User: The target is a MarR family DNA-binding transcriptional regulator from Lactobacillaceae.

Target sequence: MSNSQEIQELMHQVSYYYRHQLVKDMPITMPQAHVLRIVHQTPGIIQSDLARLLHRRNPTISNILVNLEKQELIERKVPADNVRAKEIYLTAKGEDLCNSMLKKFKSYDGILTKNLDDQDQLELIRILKKIVASD

Starting nanobody, numbered sequentially along the chain: QVQLVESGGGLVQAGGSLRLSCAASGIFVKFLTMAWYRQDPGKQRALVARIFPDGVIRYDDSVKGRFTISRDNAKNTVHLQMNSLKPEDTAVYYCNAQSLGFGGNYWGQGTQVTVSS

Here is the predicted structure of the unmutated complex.
Amino acid sequence: MSNSQEIQELMHQVSYYYRHQLVKDMPITMPQAHVLRIVHQTPGIIQSDLARLLHRRNPTISNILVNLEKQELIERKVPADNVRAKEIYLTAKGEDLCNSMLKKFKSYDGILTKNLDDQDQLELIRILKKIVASD
Amino acid sequence: QVQLVESGGGLVQAGGSLRLSCAASGIFVKFLTMAWYRQDPGKQRALVARIFPDGVIRYDDSVKGRFTISRDNAKNTVHLQMNSLKPEDTAVYYCNAQSLGFGGNYWGQGTQVTVSS
Repeated sequence: MSNSQEIQELMHQVSYYYRHQLVKDMPITMPQAHVLRIVHQTPGIIQSDLARLLHRRNPTISNILVNLEKQELIERKVPADNVRAKEIYLTAKGEDLCNSMLKKFKSYDGILTKNLDDQDQLELIRILKKIVASD
Repeated sequence: QVQLVESGGGLVQAGGSLRLSCAASGIFVKFLTMAWYRQDPGKQRALVARIFPDGVIRYDDSVKGRFTISRDNAKNTVHLQMNSLKPEDTAVYYCNAQSLGFGGNYWGQGTQVTVSS
């Protein structure tokens, strides 16, 4: 396995580890958690913008929204002019769950760094920035 | 350390213009949805303008045609050009970046815009 192949595999494994730790004790999936977070920060967002923010296809987002609506975590409102797309809001239950998720994420702040000393962390930040630097 | 630093606010006569700037560090604006919000005394922050990584832009209806959001990926900055300013545009304006992670949004400290009649 080349260094490039090993790096790609490890990135997938770290991403899986991180996502699993964040949602393992919650009644929702990670994609659902992302949707709730964005609606919390941007009340009234329409589905197409939500899909754009999450880099996902509209049918995938539509399915997530149906499930969140069934769980009474969101509601969709038709604008008064009835011509614009439905606006998405959290319910009171959805707000409570989203606040709990944000507190859990803060308590897990060290999840990726617990086995890294300060020098490792600084070097990792440097390398990650180098990987994604623009032309 | 993620930081957003706003500048360009100030006092201006009604009908005038201001250009707000947001310098980002610790994140790359090209990958994130960036926005400007405003806050009136005693109220929650309200969206003014949003720009997605693909260049799609959304404006609050009250500023359409007067305000323009733009992004400079090379300088890692976001701007809000505010034309035809009205006294009701008076507020603190905040730069916002939506995190790709689950840690919430990043906010600047805000810049005051005051429009006198």

Model: All structures and outcomes here are computer predictions, with nothing measured in a lab.

User: The nanobody's Phe31, in CDR1, rests against the target's Val132. What does Phe31 to Tyr do?

Model: It is predicted to be harmless. Tyr31 keeps the contact and adds a hydrogen bond to the Val132 backbone, to no evident advantage. The starting design remains the template.

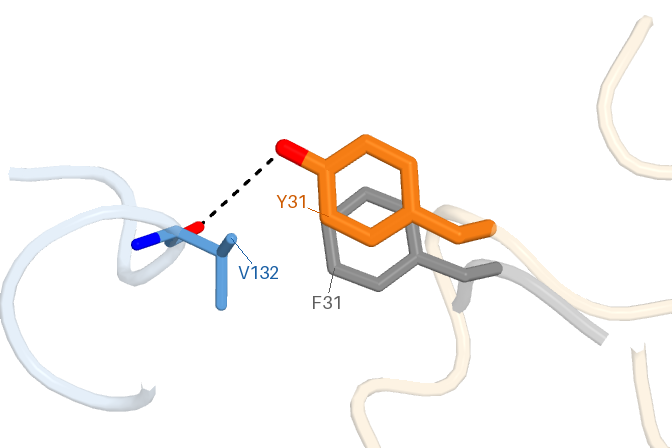
Phe31 to Tyr beside Val132, with the old side chain gray, the new one orange and target residues blue. Throughout, dashed lines are the polar contacts of just the one model drawn; the text goes by what most predictions agree on, which may be fewer bonds.

User: What about Phe52 to Tyr in CDR2 with Ser99 to Tyr in CDR3? Phe52 lies against target Asp49, Arg52 and Leu53, and Ser99 has a backbone hydrogen bond to target Arg37.

Model: This mutant underperforms in silico. The pose shifts, Tyr52 retains only Leu53, and the backbone bond at 99 moves to target Gln41. Extra bulk at either position may displace the nanobody.

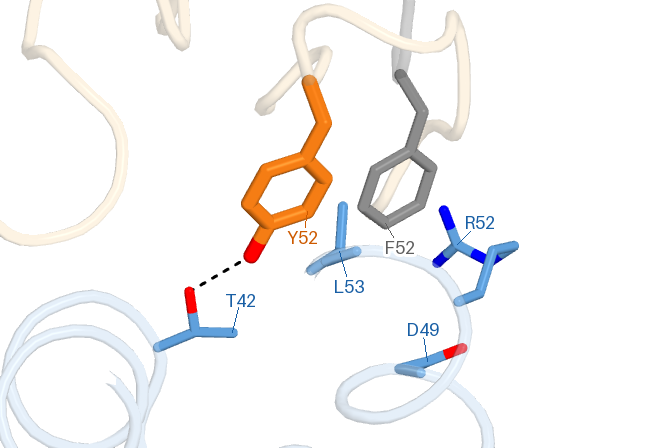
Phe52 to Tyr with target Thr42, Asp49, Arg52 and Leu53.

User: In CDR3, Leu100 grazes target His34 and His55, and Gly101 grazes Arg37. How do Leu100 to Thr and Gly101 to Pro fare together?

Model: The pair is predicted to be harmful. Pro101 meets His34 and makes a backbone bond to Arg37, but Ser99 loses its own, and Thr100 finds no lasting contact. Either the smaller, polar threonine or the rigid proline could be responsible.

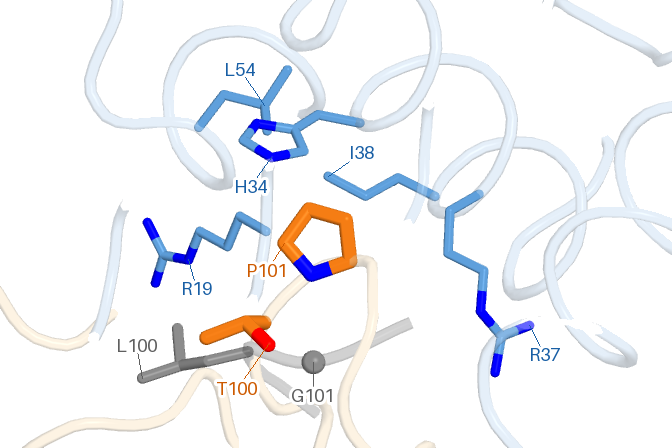
Leu100 to Thr and Gly101 to Pro near target His34, Arg37 and Leu54, with the old binder laid onto the new pose.

User: CDR1's Phe28 sits against target Lys129 and Val132. What happens with Phe28 to Gln?

Model: It underperforms in silico. Gln28 trades both contacts for a hydrogen bond to target Ser134, probably a poor substitute for hydrophobic packing.

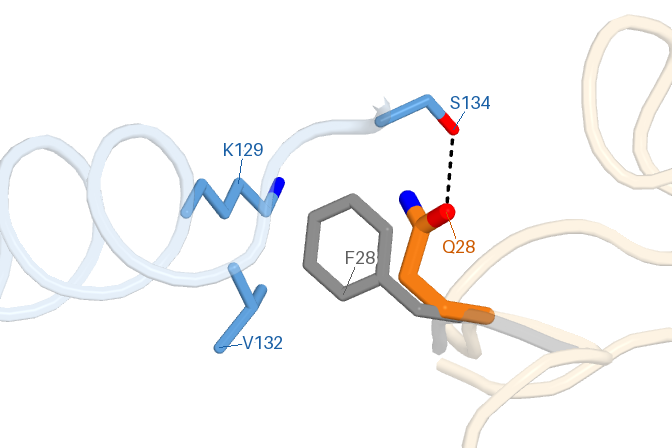
Phe28 to Gln with target Lys129, Val132 and Ser134.

User: And Gly101 to Ser with Gly103 to Pro? Gly101 only brushes target Arg37, and Gly103 has no stable partner.

Model: This mutant outperforms the template in silico and replaces it. Ser101 still just brushes Arg37, while Pro103 makes backbone bonds to target Arg37 and Gln41. The nanobody's Gly104 also bonds to Arg37, and Leu100 reaches target Leu54. Replacing two flexible glycines may steady CDR3, though their contributions cannot be separated.

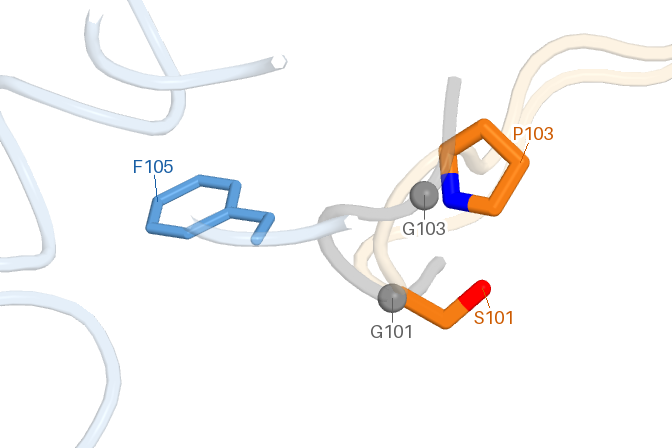
Gly101 to Ser and Gly103 to Pro with target Phe105.

User: What of Phe52 to Asp with Gly104 to Gln? Phe52 covers target Asp49, Arg52 and Leu53, and Gly104 has that backbone bond to Arg37.

Model: Together they are predicted to be very harmful, and the nanobody can no longer be placed reliably. Losing the ring and putting an acid near Asp49 could explain it, as could crowding at 104.

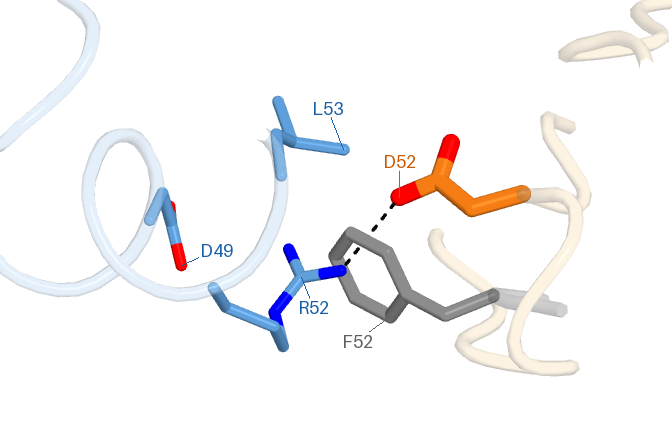
Phe52 to Asp with target Asp49, Arg52 and Leu53.

User: Pro103 bonds through its backbone to target Arg37 and Gln41. What does Pro103 to Asp do?

Model: The mutant underperforms in silico. Asp103 loses both bonds and lies against target Phe105, while the nanobody's Leu100 loses its hold on His34 and Leu54. Proline probably shapes the loop and suits an aromatic neighbor better than a charge does.

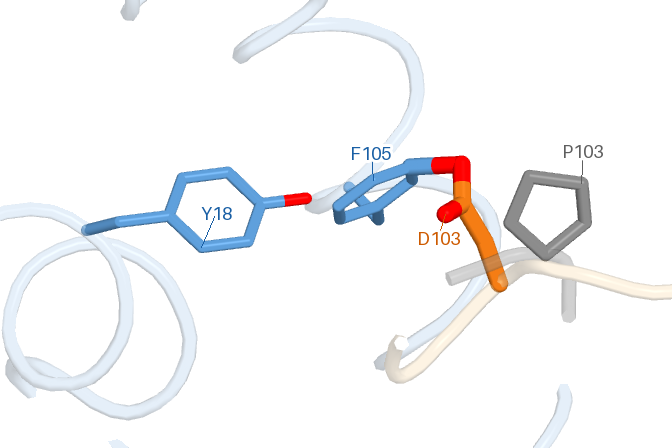
Pro103 to Asp with target Tyr18 and Phe105.

User: How about Phe28 to Glu with Arg58 to Thr? Phe28 contacts target Lys129 and Val132, and CDR2's Arg58 forms a salt bridge with target Asp49.

Model: The prediction is that they are harmful. Glu28 only skims Val132 and Ala133, and Thr58 hardly reaches Asp49. Hydrophobic packing and a charge pair disappear together, so either loss may matter.

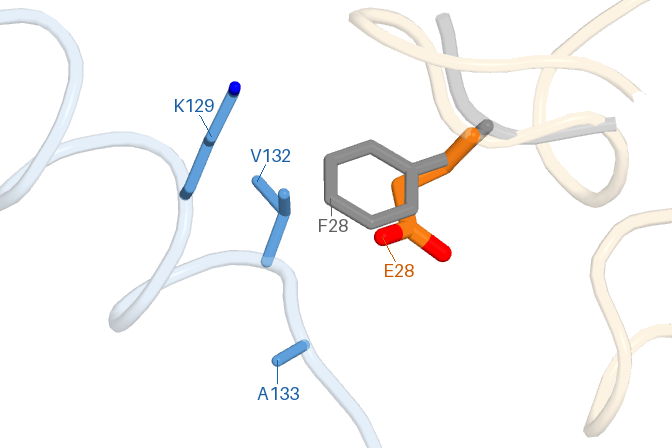
Phe28 to Glu with target Lys129, Val132 and Ala133.

User: CDR3's Phe102 nestles among target Leu22, Met30, Ala33, His34, Arg37 and Phe105, and Gly104 bonds to Arg37. What follows from Phe102 to Asn with Gly104 to Tyr?

Model: This pair underperforms in silico, and the pose moves. Asn102 keeps only Phe105 and adds a backbone bond to target Gln41, while Tyr104 has no consistent contact. A small amide probably cannot fill that largely hydrophobic pocket, though the tyrosine may also cost something.

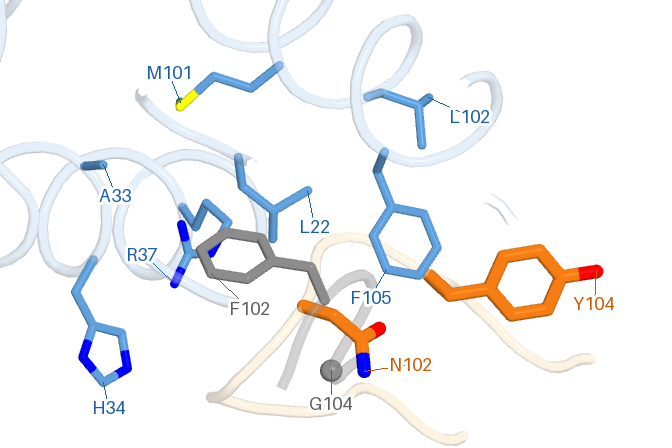
Phe102 to Asn and Gly104 to Tyr with target Leu22, Ala33, His34, Arg37 and Phe105.

User: CDR2's Asp54 forms a salt bridge with target Arg52. What about Asp54 to Arg?

Model: The charge reversal is predicted to be harmful. Arg54 makes no lasting contact, presumably because Arg52 repels it, and the nanobody's Gly104 also loses its bond to Arg37.

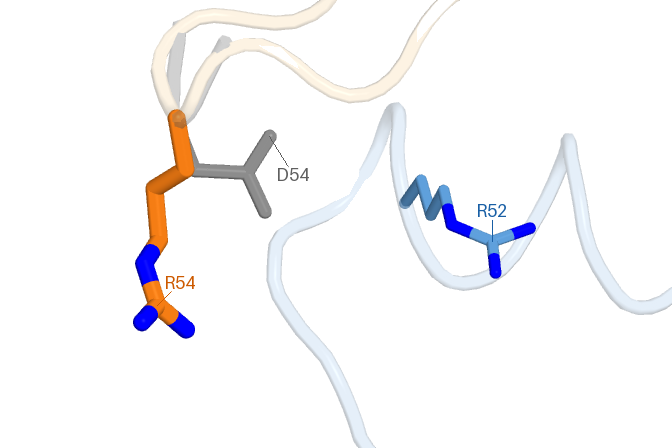
Asp54 to Arg beside target Arg52.

User: Ser99 has a backbone bond to target Arg37. Does Ser99 to Ala change anything?

Model: It is predicted to be harmless. Ala99 keeps the bond, which needs no hydroxyl. The nanobody's Leu100 lets go of His34 and Leu54, while its Phe31 gains a backbone bond to target His55. The template stays as it is.

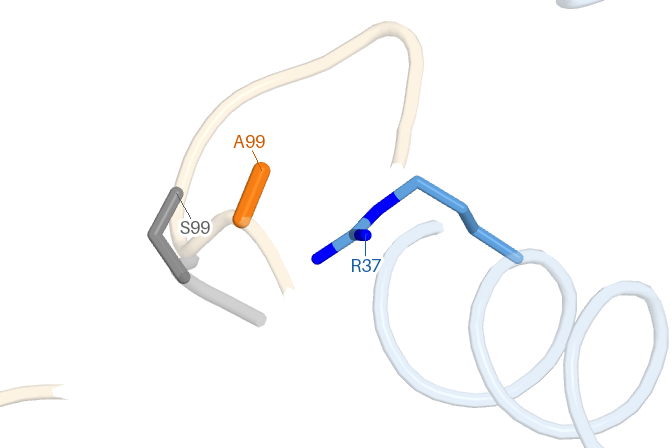
Ser99 to Ala beside target Arg37.

User: And Phe28 to Arg with Ser99 to Asp, where the old residues contact target Lys129 and Val132, and Arg37, respectively?

Model: This mutant underperforms severely in silico, leaving no trustworthy model of the complex. Arginine would bring a like charge toward Lys129, and aspartate might disturb CDR3, but neither explanation can be singled out.

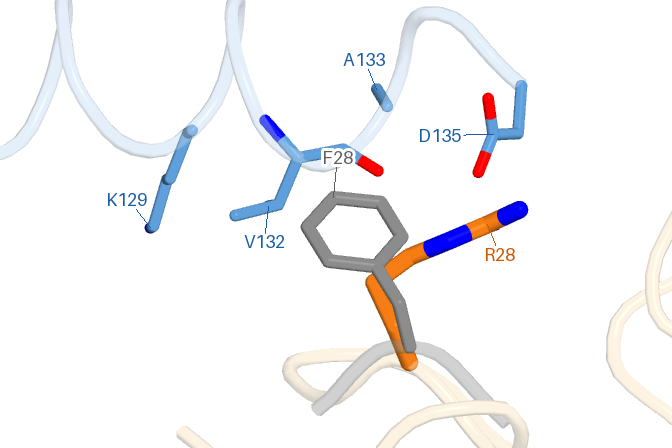
Phe28 to Arg with target Lys129, Val132, Ala133 and Asp135.

User: What does Gly104 to Trp do alone, given glycine's backbone bond to target Arg37?

Model: It is predicted to be harmful. Trp104 reaches target Phe105 but loses the bond, and the nanobody's Leu100 and Asn105 part from target Leu54 and Gln41. All three mutants with a larger residue here do worse, suggesting that the loop needs glycine's smallness or flexibility.

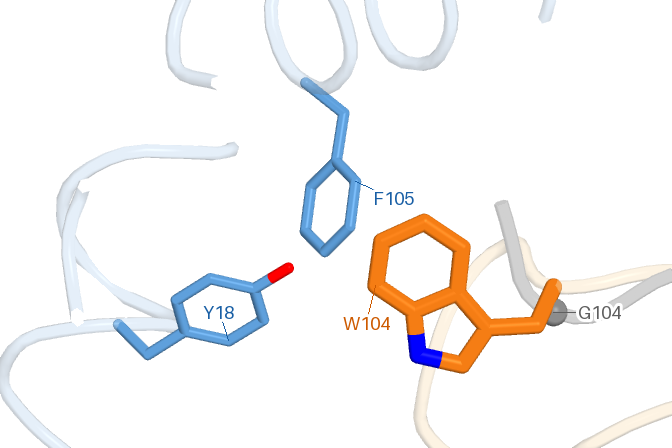
Gly104 to Trp near target Tyr18 and Phe105, with the old binder laid onto the new pose.

User: Leu100 touches target Leu54 and has a backbone bond to His34. How does Leu100 to Ile fare?

Model: It performs on a par with the template in silico and is not carried forward. Ile100 keeps both contacts, as fits a hydrophobic side chain of the same size.

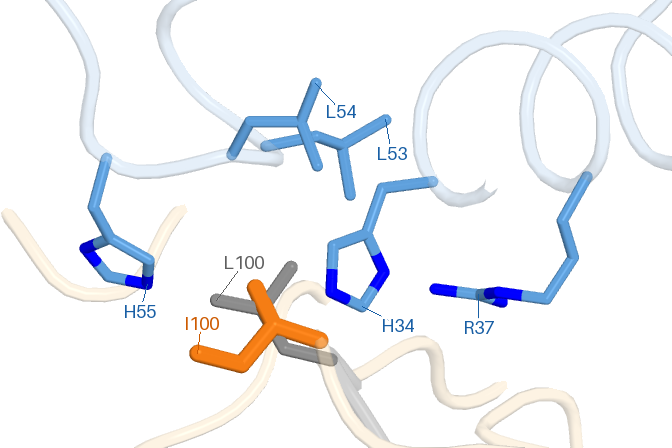
Leu100 to Ile with target His34, Arg37, Leu53, Leu54 and His55.

User: CDR3's Gln98 hydrogen-bonds to target Thr42 and leans on Leu53. What about Gln98 to Ala?

Model: The mutation is predicted to be helpful and enters the template. Ala98 sits against target Gln41. The nanobody's Thr33 moves from Leu53 to Thr42, and its Arg50 meets Thr42 and bonds to the backbone of target Pro43. Although Ser99 loses its bond to Arg37 and Phe52 leaves Arg52, the shorter side chain seems to let the nanobody settle against this target loop.

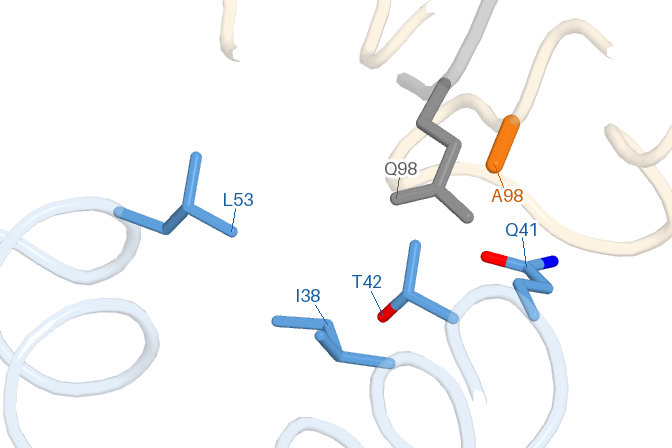
Gln98 to Ala with target Ile38, Gln41, Thr42 and Leu53.

User: In CDR1, Phe28 now touches target Lys129, Val132 and Ala133, while Leu32 has no regular partner. What do Phe28 to Met and Leu32 to Tyr do?

Model: The mutant outperforms the template in silico and takes its place. Met28 keeps only Val132, and Tyr32 stays clear of the target. In CDR3, Ser99 and Gly104 gain backbone bonds to target Gln41, and Leu100 meets Leu53. The mutated residues' own contacts do not explain the gain, which may be indirect.

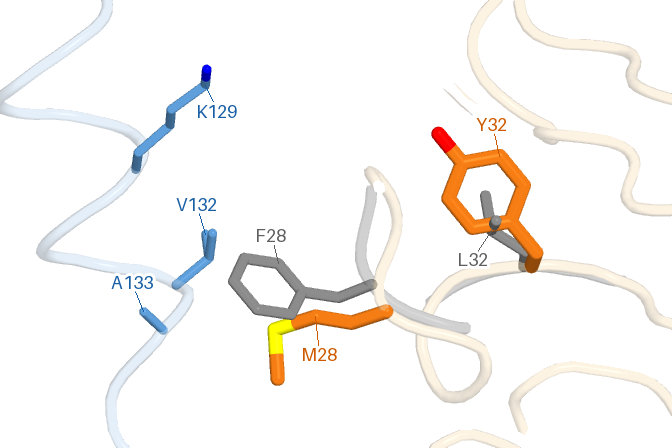
Phe28 to Met and Leu32 to Tyr with target Lys129, Val132 and Ala133.

User: Which design is best overall, and what does this target want?

Model: That last mutant is best, far outperforming the starting design in silico with a confidently predicted interface. It carries Met28, Tyr32, Ala98, Ser101 and Pro103.

Final sequence: QVQLVESGGGLVQAGGSLRLSCAASGIMVKFYTMAWYRQDPGKQRALVARIFPDGVIRYDDSVKGRFTISRDNAKNTVHLQMNSLKPEDTAVYYCNAASLSFPGNYWGQGTQVTVSS

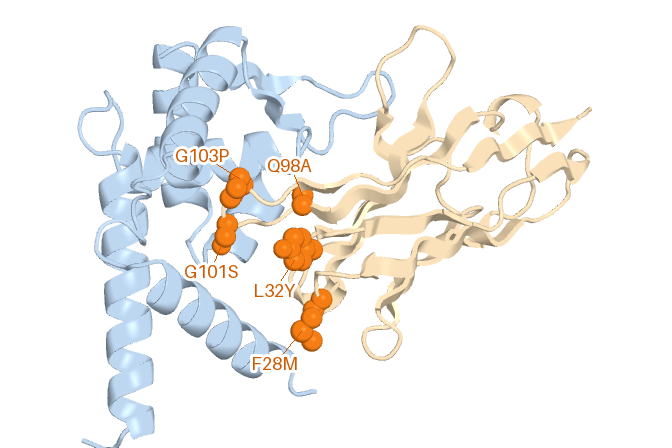
The final complex, with the target pale blue, the nanobody pale orange and side chains that differ from the start as orange spheres.

The predictions favor a hydrophobic CDR3 tip. Phe102 ends up among target Arg37, His40, Cys98, Met101, Leu102 and Phe105, with Pro103 against the last two. Position 100 suits leucine or isoleucine, while small residues at 98, 99 and 104 lie by target Gln41.

In CDR2, they favor Phe52 against target Ile45, Asp49 and Leu53, an acid at 54 facing target Arg52, and probably a base at 58 facing Asp49. In CDR1, hydrophobic residues at 28 and 31 cover target Val132.

They argue against polar or charged residues at 28, a positive charge at 54, aspartate at 103 and bulk at 104. Replacing Phe52 or Phe102 also looks risky, although those changes appear only alongside other mutations.